Target, a DUF3806 domain-containing protein from Burkholderiales: MKTIADAVLEARALAAQREWQLPTQTTLDEAQRLLDLVSADWPAPDVQAQANGGVALEWEVGAHGWLTLIVLGQATVEHAAVIAGDEYGLTEPFADVLPGWAQELLQRLHQTEANTAPQTSPKTSAKTHKRKPTLQ

Starting nanobody (VHH): QVQLQESGGGSVQAGGSLRLSCVASGSTSNIDAMDWYRQAPGKQRELVAGIEIDGSPEYGDFVKGRFTISRDNAKNTVYLQMDSLKPEDTAVYYCAALSLGRSGLPFYYWGHGTQVTVSS

Predicted structure:
């Protein structure tokens, strides 16, 4: 499993060779804080450096889907995901707690519970924000 | 996500040859390029070779014609043929893949590396 330290070494190589931006210390602090928060309840993510200096935490559960959480030192977390065929993407404020959609998407990605929604059509629509508006 | 698996590392005598392989799996349709990097203890990771999806190769200056990168797009595999190996080629060799996929931003995905040891 790749760590933040591994991602930094990779980013240094890419910065020297491929015009990659190094993560700032603020971004690395956000990444570590995010990693600490998700590690309490979720499997370890794969950590990746991005070209713009961002740090991404990635999970994938077979054909069920994938989730990426991204920090860039701006006190936000951006998420992108495809879970059970649905696309998601949003940016949320981030400080000391896991943002609400990040937590919800981690739950959906790692949950295989089918069913048991109450038989009525209840709540539908978790207020999940989809990355692309549905075209009607 | 893209998973990369290196193989073909090992120990060889100076002047010998090795062929490294790297197989990509997962969401491979958006891979634009694949690279080999190496890292010796106490040194920064450095580019050995890169190859674009169209097969165009690139090499680090130290390669000087000794190594050849190639790819088999049908197998999502990139190869590094290393000839005339020297003790200074001793390093962990990492495969890396550039994807323009899922989040709309380019990501490099990295393998876990394979050890190459060249004895004098």
């Amino acid at each position: 499993m790749k760590t933040i330290a591994d991602a930094v070494l990779e980013a240094r190589a890419l910065a020297a060779q491929r015009e990659w931006q190094l993560p700032t210390q603020t971004t690395l602090d956000e990444a570590q804080r995010l990693l600490d928060l998700v590690s309490a309840d979720w499997p370890a993510p794969d950590v990746q450096a991005q070209a713009n200096g961002g740090v991404a935490l990635e999970w994938e559960v077979g054909a069920h889907g994938w989730l990426t959480l991204i920090v860039l030192g701006q006190a936000t977390v951006e998420h992108a995901a495809v879970i059970a065929g649905d696309e998601y993407g949003l940016t949320e404020p981030f400080a000391d707690v896991l943002p609400g959609w990040a937590q919800e998407l981690l739950q959906r990605l790692h949950q295989t519970e089918a069913n048991t929604a109450p038989q009525t059509s209840p709540k539908t629509s978790a207020k999940t924000h989809k990355r692309k508006p549905t075209l009607q | 996500q893209v998973q990369l698996q290196e193989s073909g590392g090992g120990s060889v005598q100076a002047g010998g040859s090795l062929r490294l392989s790297c197989v990509a799996s997962g969401s491979t349709s958006n891979i634009d390029a694949m690279d080999w990097y190496r890292q010796a203890p106490g040194k920064q990771r450095e580019l050995v070779a890169g190859i674009e999806i169209d097969g165009s190769p690139e090499y680090g200056d130290f390669v000087k014609g000794r190594f050849t990168i190639s790819r088999d797009n049908a197998k999502n595999t990139v190869y590094l043929q290393m000839d005339s190996l020297k003790p200074e080629d001793t390093a962990v060799y990492y495969c890396a893949a550039l994807s323009l996929g899922r989040s709309g931003l380019p990501f490099y995905y990295w393998g876990h590396g394979t050890q190459v040891t060249v004895s004098s």

The site spans a helical stretch of the target (E10, R12, A13, L14), nearby loop residues (K2, Q17, R18, W20) and a strand surface (Q48, Q50, E58, E60, W66, I70, A80). Numbering is sequential along each chain, with no antibody scheme, and mutations always refer to the binder. Structures and outcomes alike are computed predictions, with no assay behind them.

At the start, binder D35 in CDR1 and E58 in CDR2 form salt bridges with target R18. Framework residues Y37, R45, L47 and W110 cover the target's helix and Q17. From CDR3, R102 and F107 reach the target's strands, while Y108 lies against its L14 and W20. This design is the first baseline.

Candidate 1 combines A33I in CDR1 with F107K in CDR3 and comes out ahead in the prediction. F107 lay across target Q50, A56, E58 and T68, whereas the lysine rests against target Q48 and forms a salt bridge with target E58. A flexible cation plausibly suits this polar, acidic patch. I33 grazes target R18, where alanine had no steady contact. The pose shifts: binder Y108 gains a hydrogen bond to target R18, while binder Q1 and Y109 let go of target E60 and Q48, respectively. Neither mutation can take sole credit, and both enter the baseline.

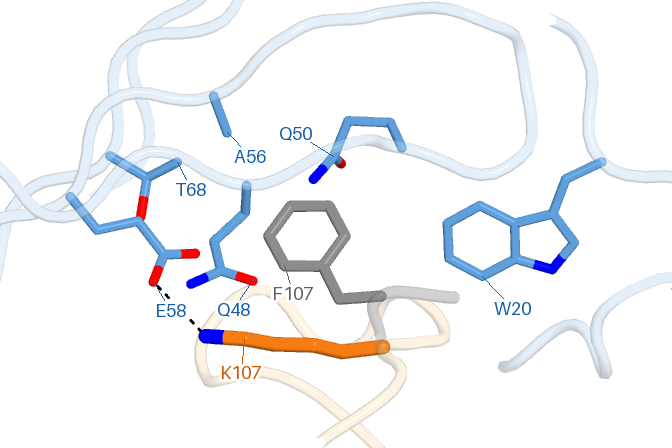
F107K, with the old side chain in gray, the new one in orange and target residues including Q48, Q50 and E58 in blue. Only one of the repeated predictions is pictured each time, with dashes for its possible hydrogen bonds; some don't hold up in repeat predictions, and the text doesn't count them.

Candidate 2, E58G in CDR2 with R102Y in CDR3, also finishes ahead. Glycine gives up the salt bridge to target R18 and a contact with target Q136. Tyrosine replaces the arginine's salt bridge to target E60 with a hydrogen bond, stays against target W66 and reaches target E58. Aromatic packing may compensate for the lost charge pairing, though either mutation could be responsible for the gain. Both are carried forward.

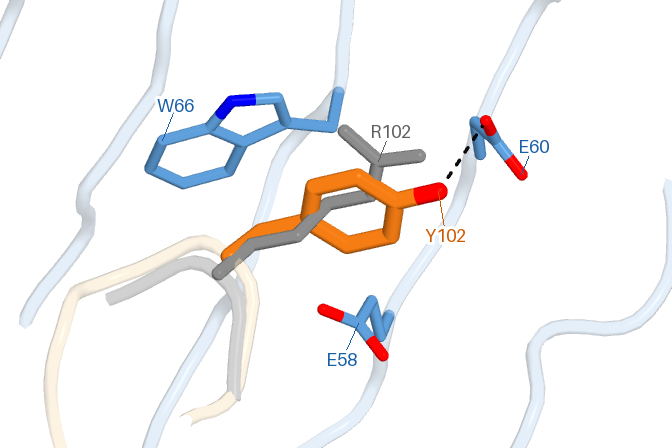
R102Y beside target E58, E60 and W66.

Candidate 3 makes the single mutation G58D, and the prediction puts it ahead. Where glycine had no steady partner, aspartate forms a salt bridge with target R18 and touches target L135. Binder L47 now leans on R18 as I33 leaves it. The likely benefit is a restored negative charge beside the target's arginine, this time on a shorter side chain than the original glutamate. D58 joins the baseline.

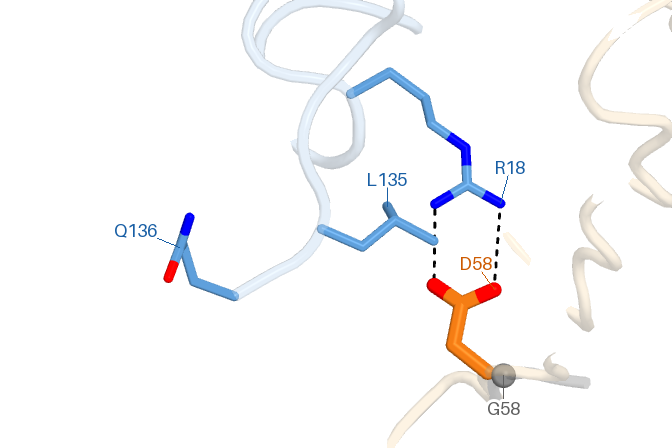
G58D with target R18, L135 and Q136.

Candidate 4 places Y102R and S103R side by side in CDR3 and falls far behind. Y102 lay against target E60 and W66; R102 keeps W66 and forms salt bridges with target E58 and E60. R103 trades the serine's contact with target W66 for a salt bridge to target E87. The pose moves, bringing binder L105 onto target I70. The added charge pairs look favorable and do not explain the loss. The baseline stands.

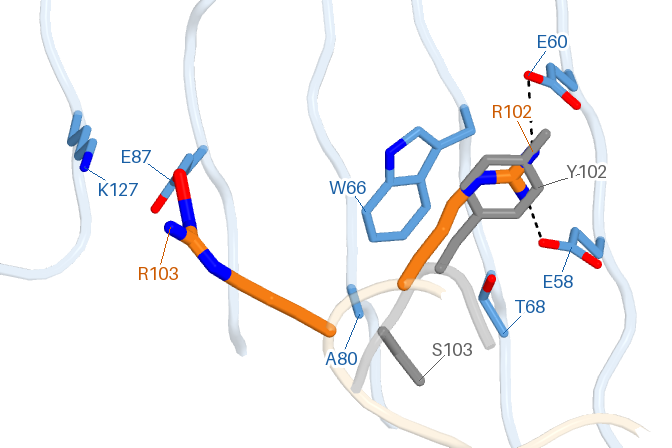
Y102R and S103R among target E58, E60, W66 and E87.

Candidate 5, with Y102L and G104W in CDR3, lands far behind as well. Leucine holds neither of the tyrosine's partners, target E60 and W66. G104 skimmed target K127, and the much larger tryptophan only brushes target K130, R131 and K132. In the altered pose, binder S103 leaves target W66 and binder W110 loses its hydrogen bond to target E10. Leucine cannot hydrogen-bond through its side chain, and replacing glycine may restrict the loop, so either could contribute. Both are dropped.

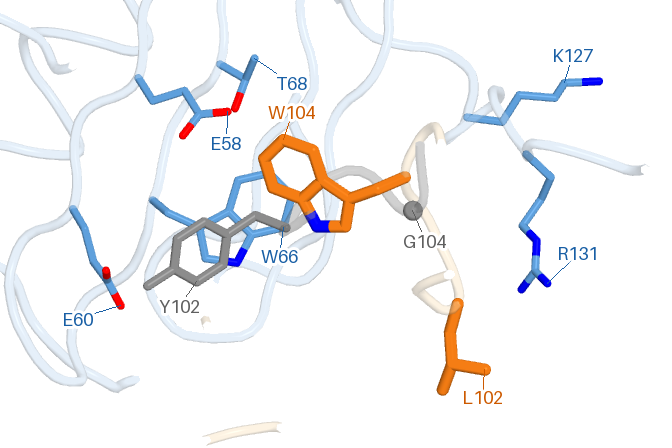
G104W and Y102L near target E60, W66, K127 and R131.

For candidate 6, D58L in CDR2 and L105F in CDR3, the prediction is far behind the baseline. Leucine 58 removes the salt bridge and only just reaches target R18. F105 settles against target I70 and P133, where L105 had only light contact with target Q50 and I70. The pose changes, and binder I33 replaces L47 against R18. The extra aromatic packing may be a poor trade for the charge pair, but the mutations are not tested apart. Neither is kept.

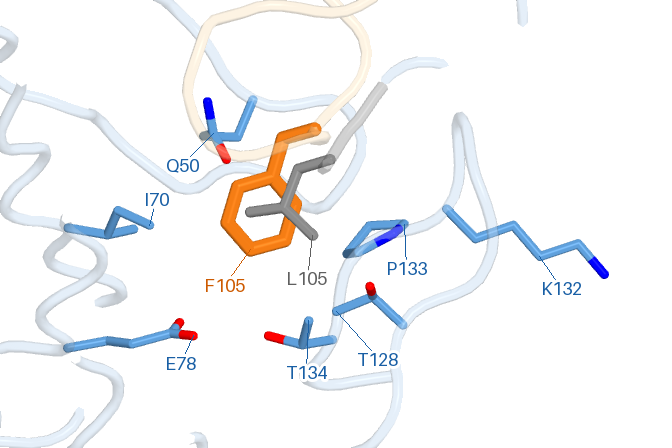
L105F with target Q50, I70 and P133.

Candidate 7 pairs E52D in CDR2 with L98P in CDR3 and comes out behind. Position 52 has no steady target contact with either acid. Proline loses the leucine's contact with target K132, and as the pose shifts, binder S103 gains a backbone hydrogen bond to target R131. Proline's constraint on the backbone near the base of CDR3 is a possible cause. The baseline is unchanged.

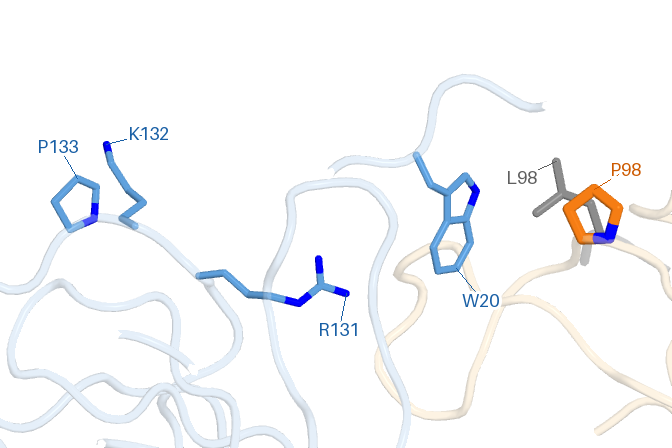
L98P near target W20, R131, K132 and P133.

Candidate 8 carries S103R alone and ends up behind. Serine sat against target W66; arginine keeps that contact and adds a salt bridge to target E60. Its neighbor, binder Y102, loses both E60 and W66. The large side chain appears to compete for a patch that position 102 already occupies, so S103 stays.

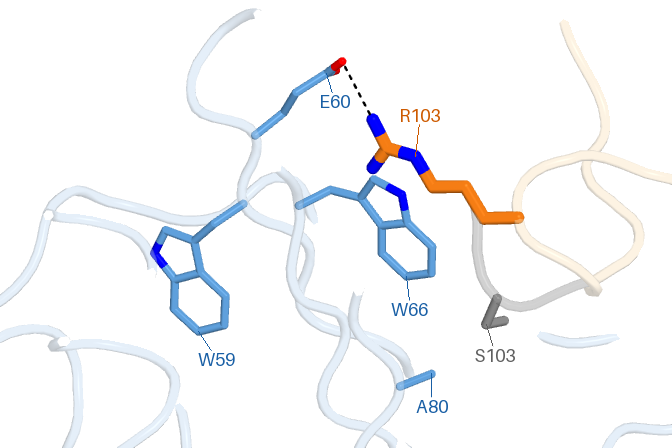
S103R beside target W59, E60, W66 and A80.

Candidate 9 combines I53T in CDR2 with Y102R and S103R, and it trails by a wide margin. Neither residue at 53 has a steady target partner. R102 takes over the tyrosine's place at target W66 and forms a salt bridge with target E60, while R103 lies against target W66 and A80. The pose shifts, and binder Y108 gains a backbone hydrogen bond to target K2. As in candidate 4, adjacent arginines fare poorly, perhaps through crowding or repulsion within the loop. Nothing is carried forward.

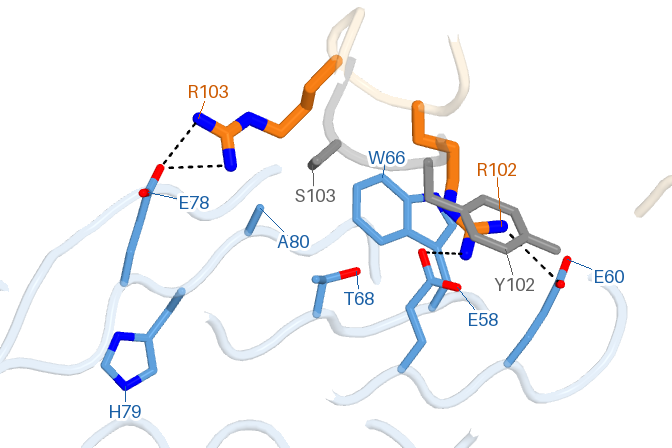
S103R and Y102R among target E58, E60, W66 and A80.

Candidate 10, S99A in CDR3, comes out about level with the baseline. The pose moves, but neither serine nor alanine holds a steady target contact, which suggests that the hydroxyl matters little here. The baseline keeps its serine.

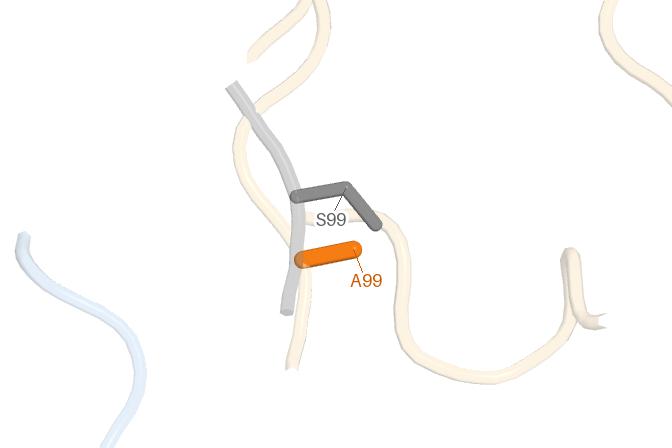
S99A, with no target residue close enough to draw.

Candidate 11 brings together E52K in CDR2 with S99A and Y102R in CDR3, and it moves ahead in the prediction. Positions 52 and 99 remain without steady target contacts. R102 preserves the tyrosine's packing against target E60 and W66 and adds a salt bridge to E60, this time with serine next door. In the shifted pose, binder L98 meets target W20. Arginine can pair with an acid while lying against an aromatic ring, which may help, but the charge reversal at 52 could also act indirectly. All three mutations enter the baseline.

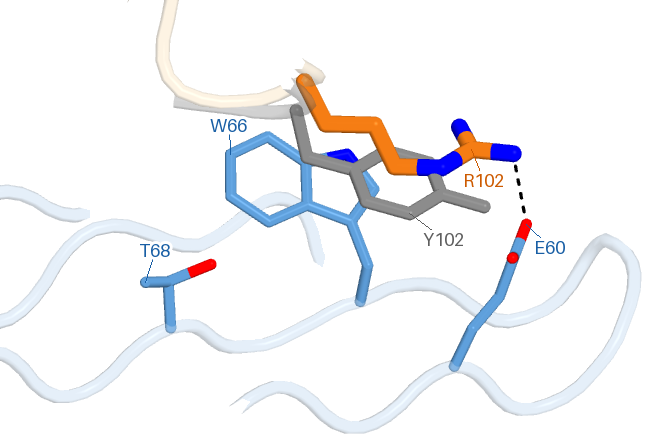
Y102R with target E60, W66 and T68.

Candidate 12, made of D35K in CDR1, G50D in CDR2 and R102S in CDR3, drops far behind. No reliable binding pose emerges, so its contacts are unknown. In the baseline, D35 pairs with target R18, G50 lies just within reach of it, and R102 holds target E60 and W66. Lysine would put like charges together at R18, aspartate could crowd the space glycine leaves, and serine is probably too short to replace arginine. All are discarded.

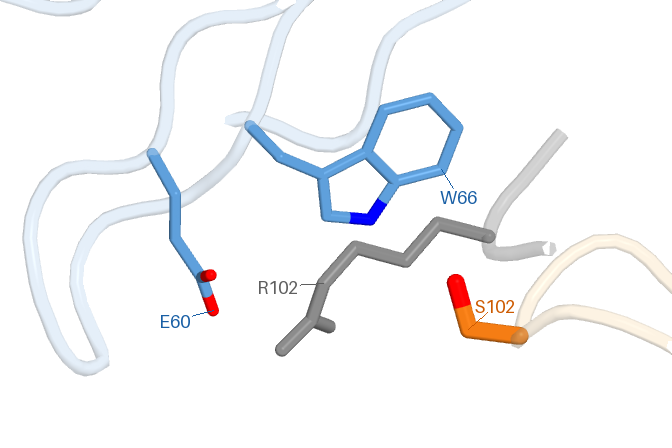
R102S, laid onto the earlier design's pose, with target E60 and W66.

With R102Q and Y108T in CDR3, candidate 13 is far behind too. The prediction cannot place it with confidence. Glutamine lacks the charge for the salt bridge to target E60. Threonine lacks the ring that Y108 sets against target L14, R18 and W20, and probably the reach for its hydrogen bond to R18. Either loss could matter, and the baseline holds.

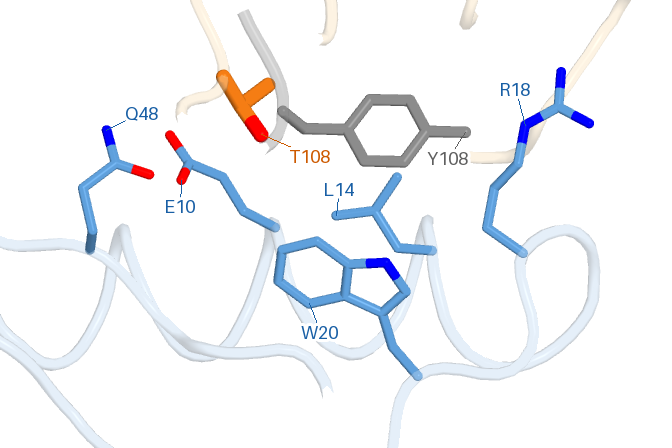
Y108T with target E10, L14, R18, W20 and Q48.

Candidate 14 makes D58Y and Y59R in CDR2 and finishes far behind. Its position on the target is uncertain. D58 paired with target R18, and Y59 lightly touched target Q17. Removing an acid and adding a base next door would plausibly make this loop a poorer partner for R18. The pair is set aside.

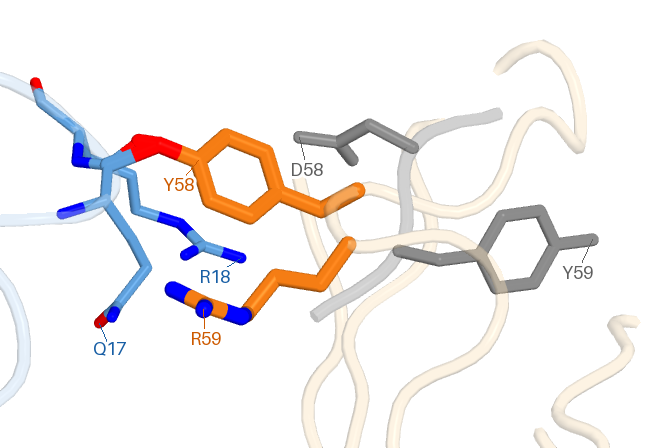
D58Y and Y59R beside target Q17 and R18.

Candidate 15, S103W with Y108H in CDR3, comes out far behind. Tryptophan rests on target W66 and A80, which serine only skimmed. Histidine keeps target L14 and W20, reaches target E10 and hydrogen-bonds to target Q48 and the backbone of A49, but loses the tyrosine's hold on target R18. As the pose shifts, binder L98 meets R18, while the framework loses ground: Y37 leaves target L14, L47 leaves R18 and W110 loses its hydrogen bond to target E10. These losses may outweigh the new contacts. Neither mutation is retained.

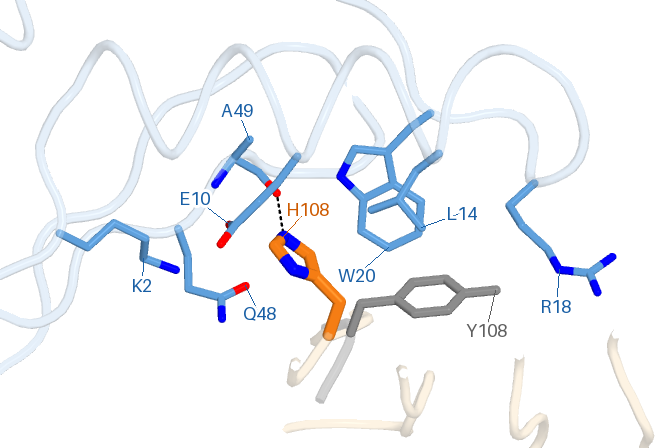
Y108H among target E10, L14, R18, W20, Q48 and A49.

Candidate 16 combines D35P in CDR1 with D58S in CDR2, and the prediction leaves it far behind. No dependable pose is found. Both aspartates formed salt bridges with target R18, and neither replacement carries a charge. Losing that pairing is a likely cause, though proline may also distort the binder's backbone. The baseline remains as it was.

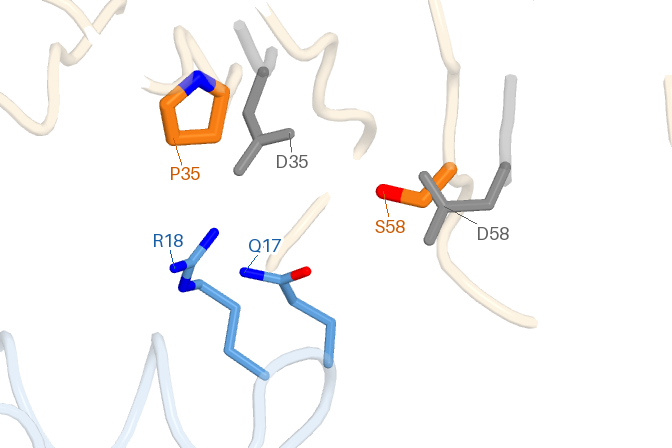
D58S and D35P with target Q17 and R18.

The best design overall is candidate 11, far ahead of the start in the prediction and with a confidently modelled interface. Its net mutations are A33I, E52K, E58D, S99A and F107K, with position 102 back to its original arginine.

Final sequence: QVQLQESGGGSVQAGGSLRLSCVASGSTSNIDIMDWYRQAPGKQRELVAGIKIDGSPDYGDFVKGRFTISRDNAKNTVYLQMDSLKPEDTAVYYCAALALGRSGLPKYYWGHGTQVTVSS

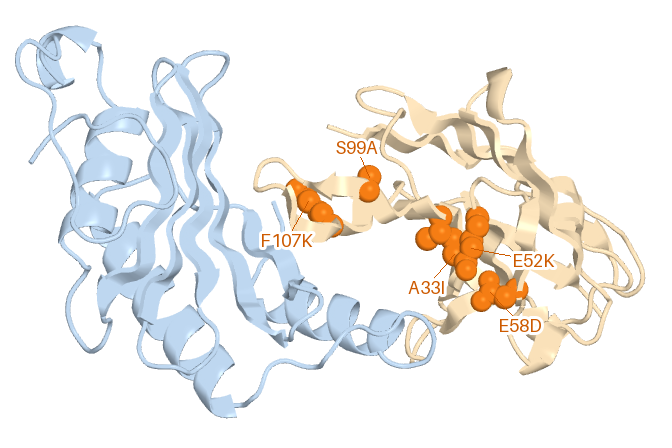
The final complex, with the target in pale blue, the binder in pale orange and side chains that differ from the start as orange spheres.

The predictions favor a binder that meets target R18 with acids at positions 35 and 58. Aspartate at 58 beats glycine in a direct comparison, while the evidence for D35 comes from combined mutations. On the target's acidic strand surface, they favor long cations: K107 pairing with target E58, and R102 pairing with target E60 while resting on W66. Tyrosine is also workable at 102. Binder Y108 supplies a ring and a hydrogen bond at the patch formed by target L14, R18 and W20, with L98 alongside. Framework Y37, R45, L47 and W110 cover the target's helix and adjoining loop, and W110 hydrogen-bonds to target E10.

The predictions argue for keeping position 103 small and against adjacent arginines at 102 and 103. With less certainty, because the mutations come in groups, they disfavor leucine, serine or glutamine at 102, smaller residues at 108, proline at 35 or 98, and added positive charge facing target R18. A new salt bridge or hydrogen bond is no guarantee of a predicted gain, especially when it displaces contacts the binder already makes.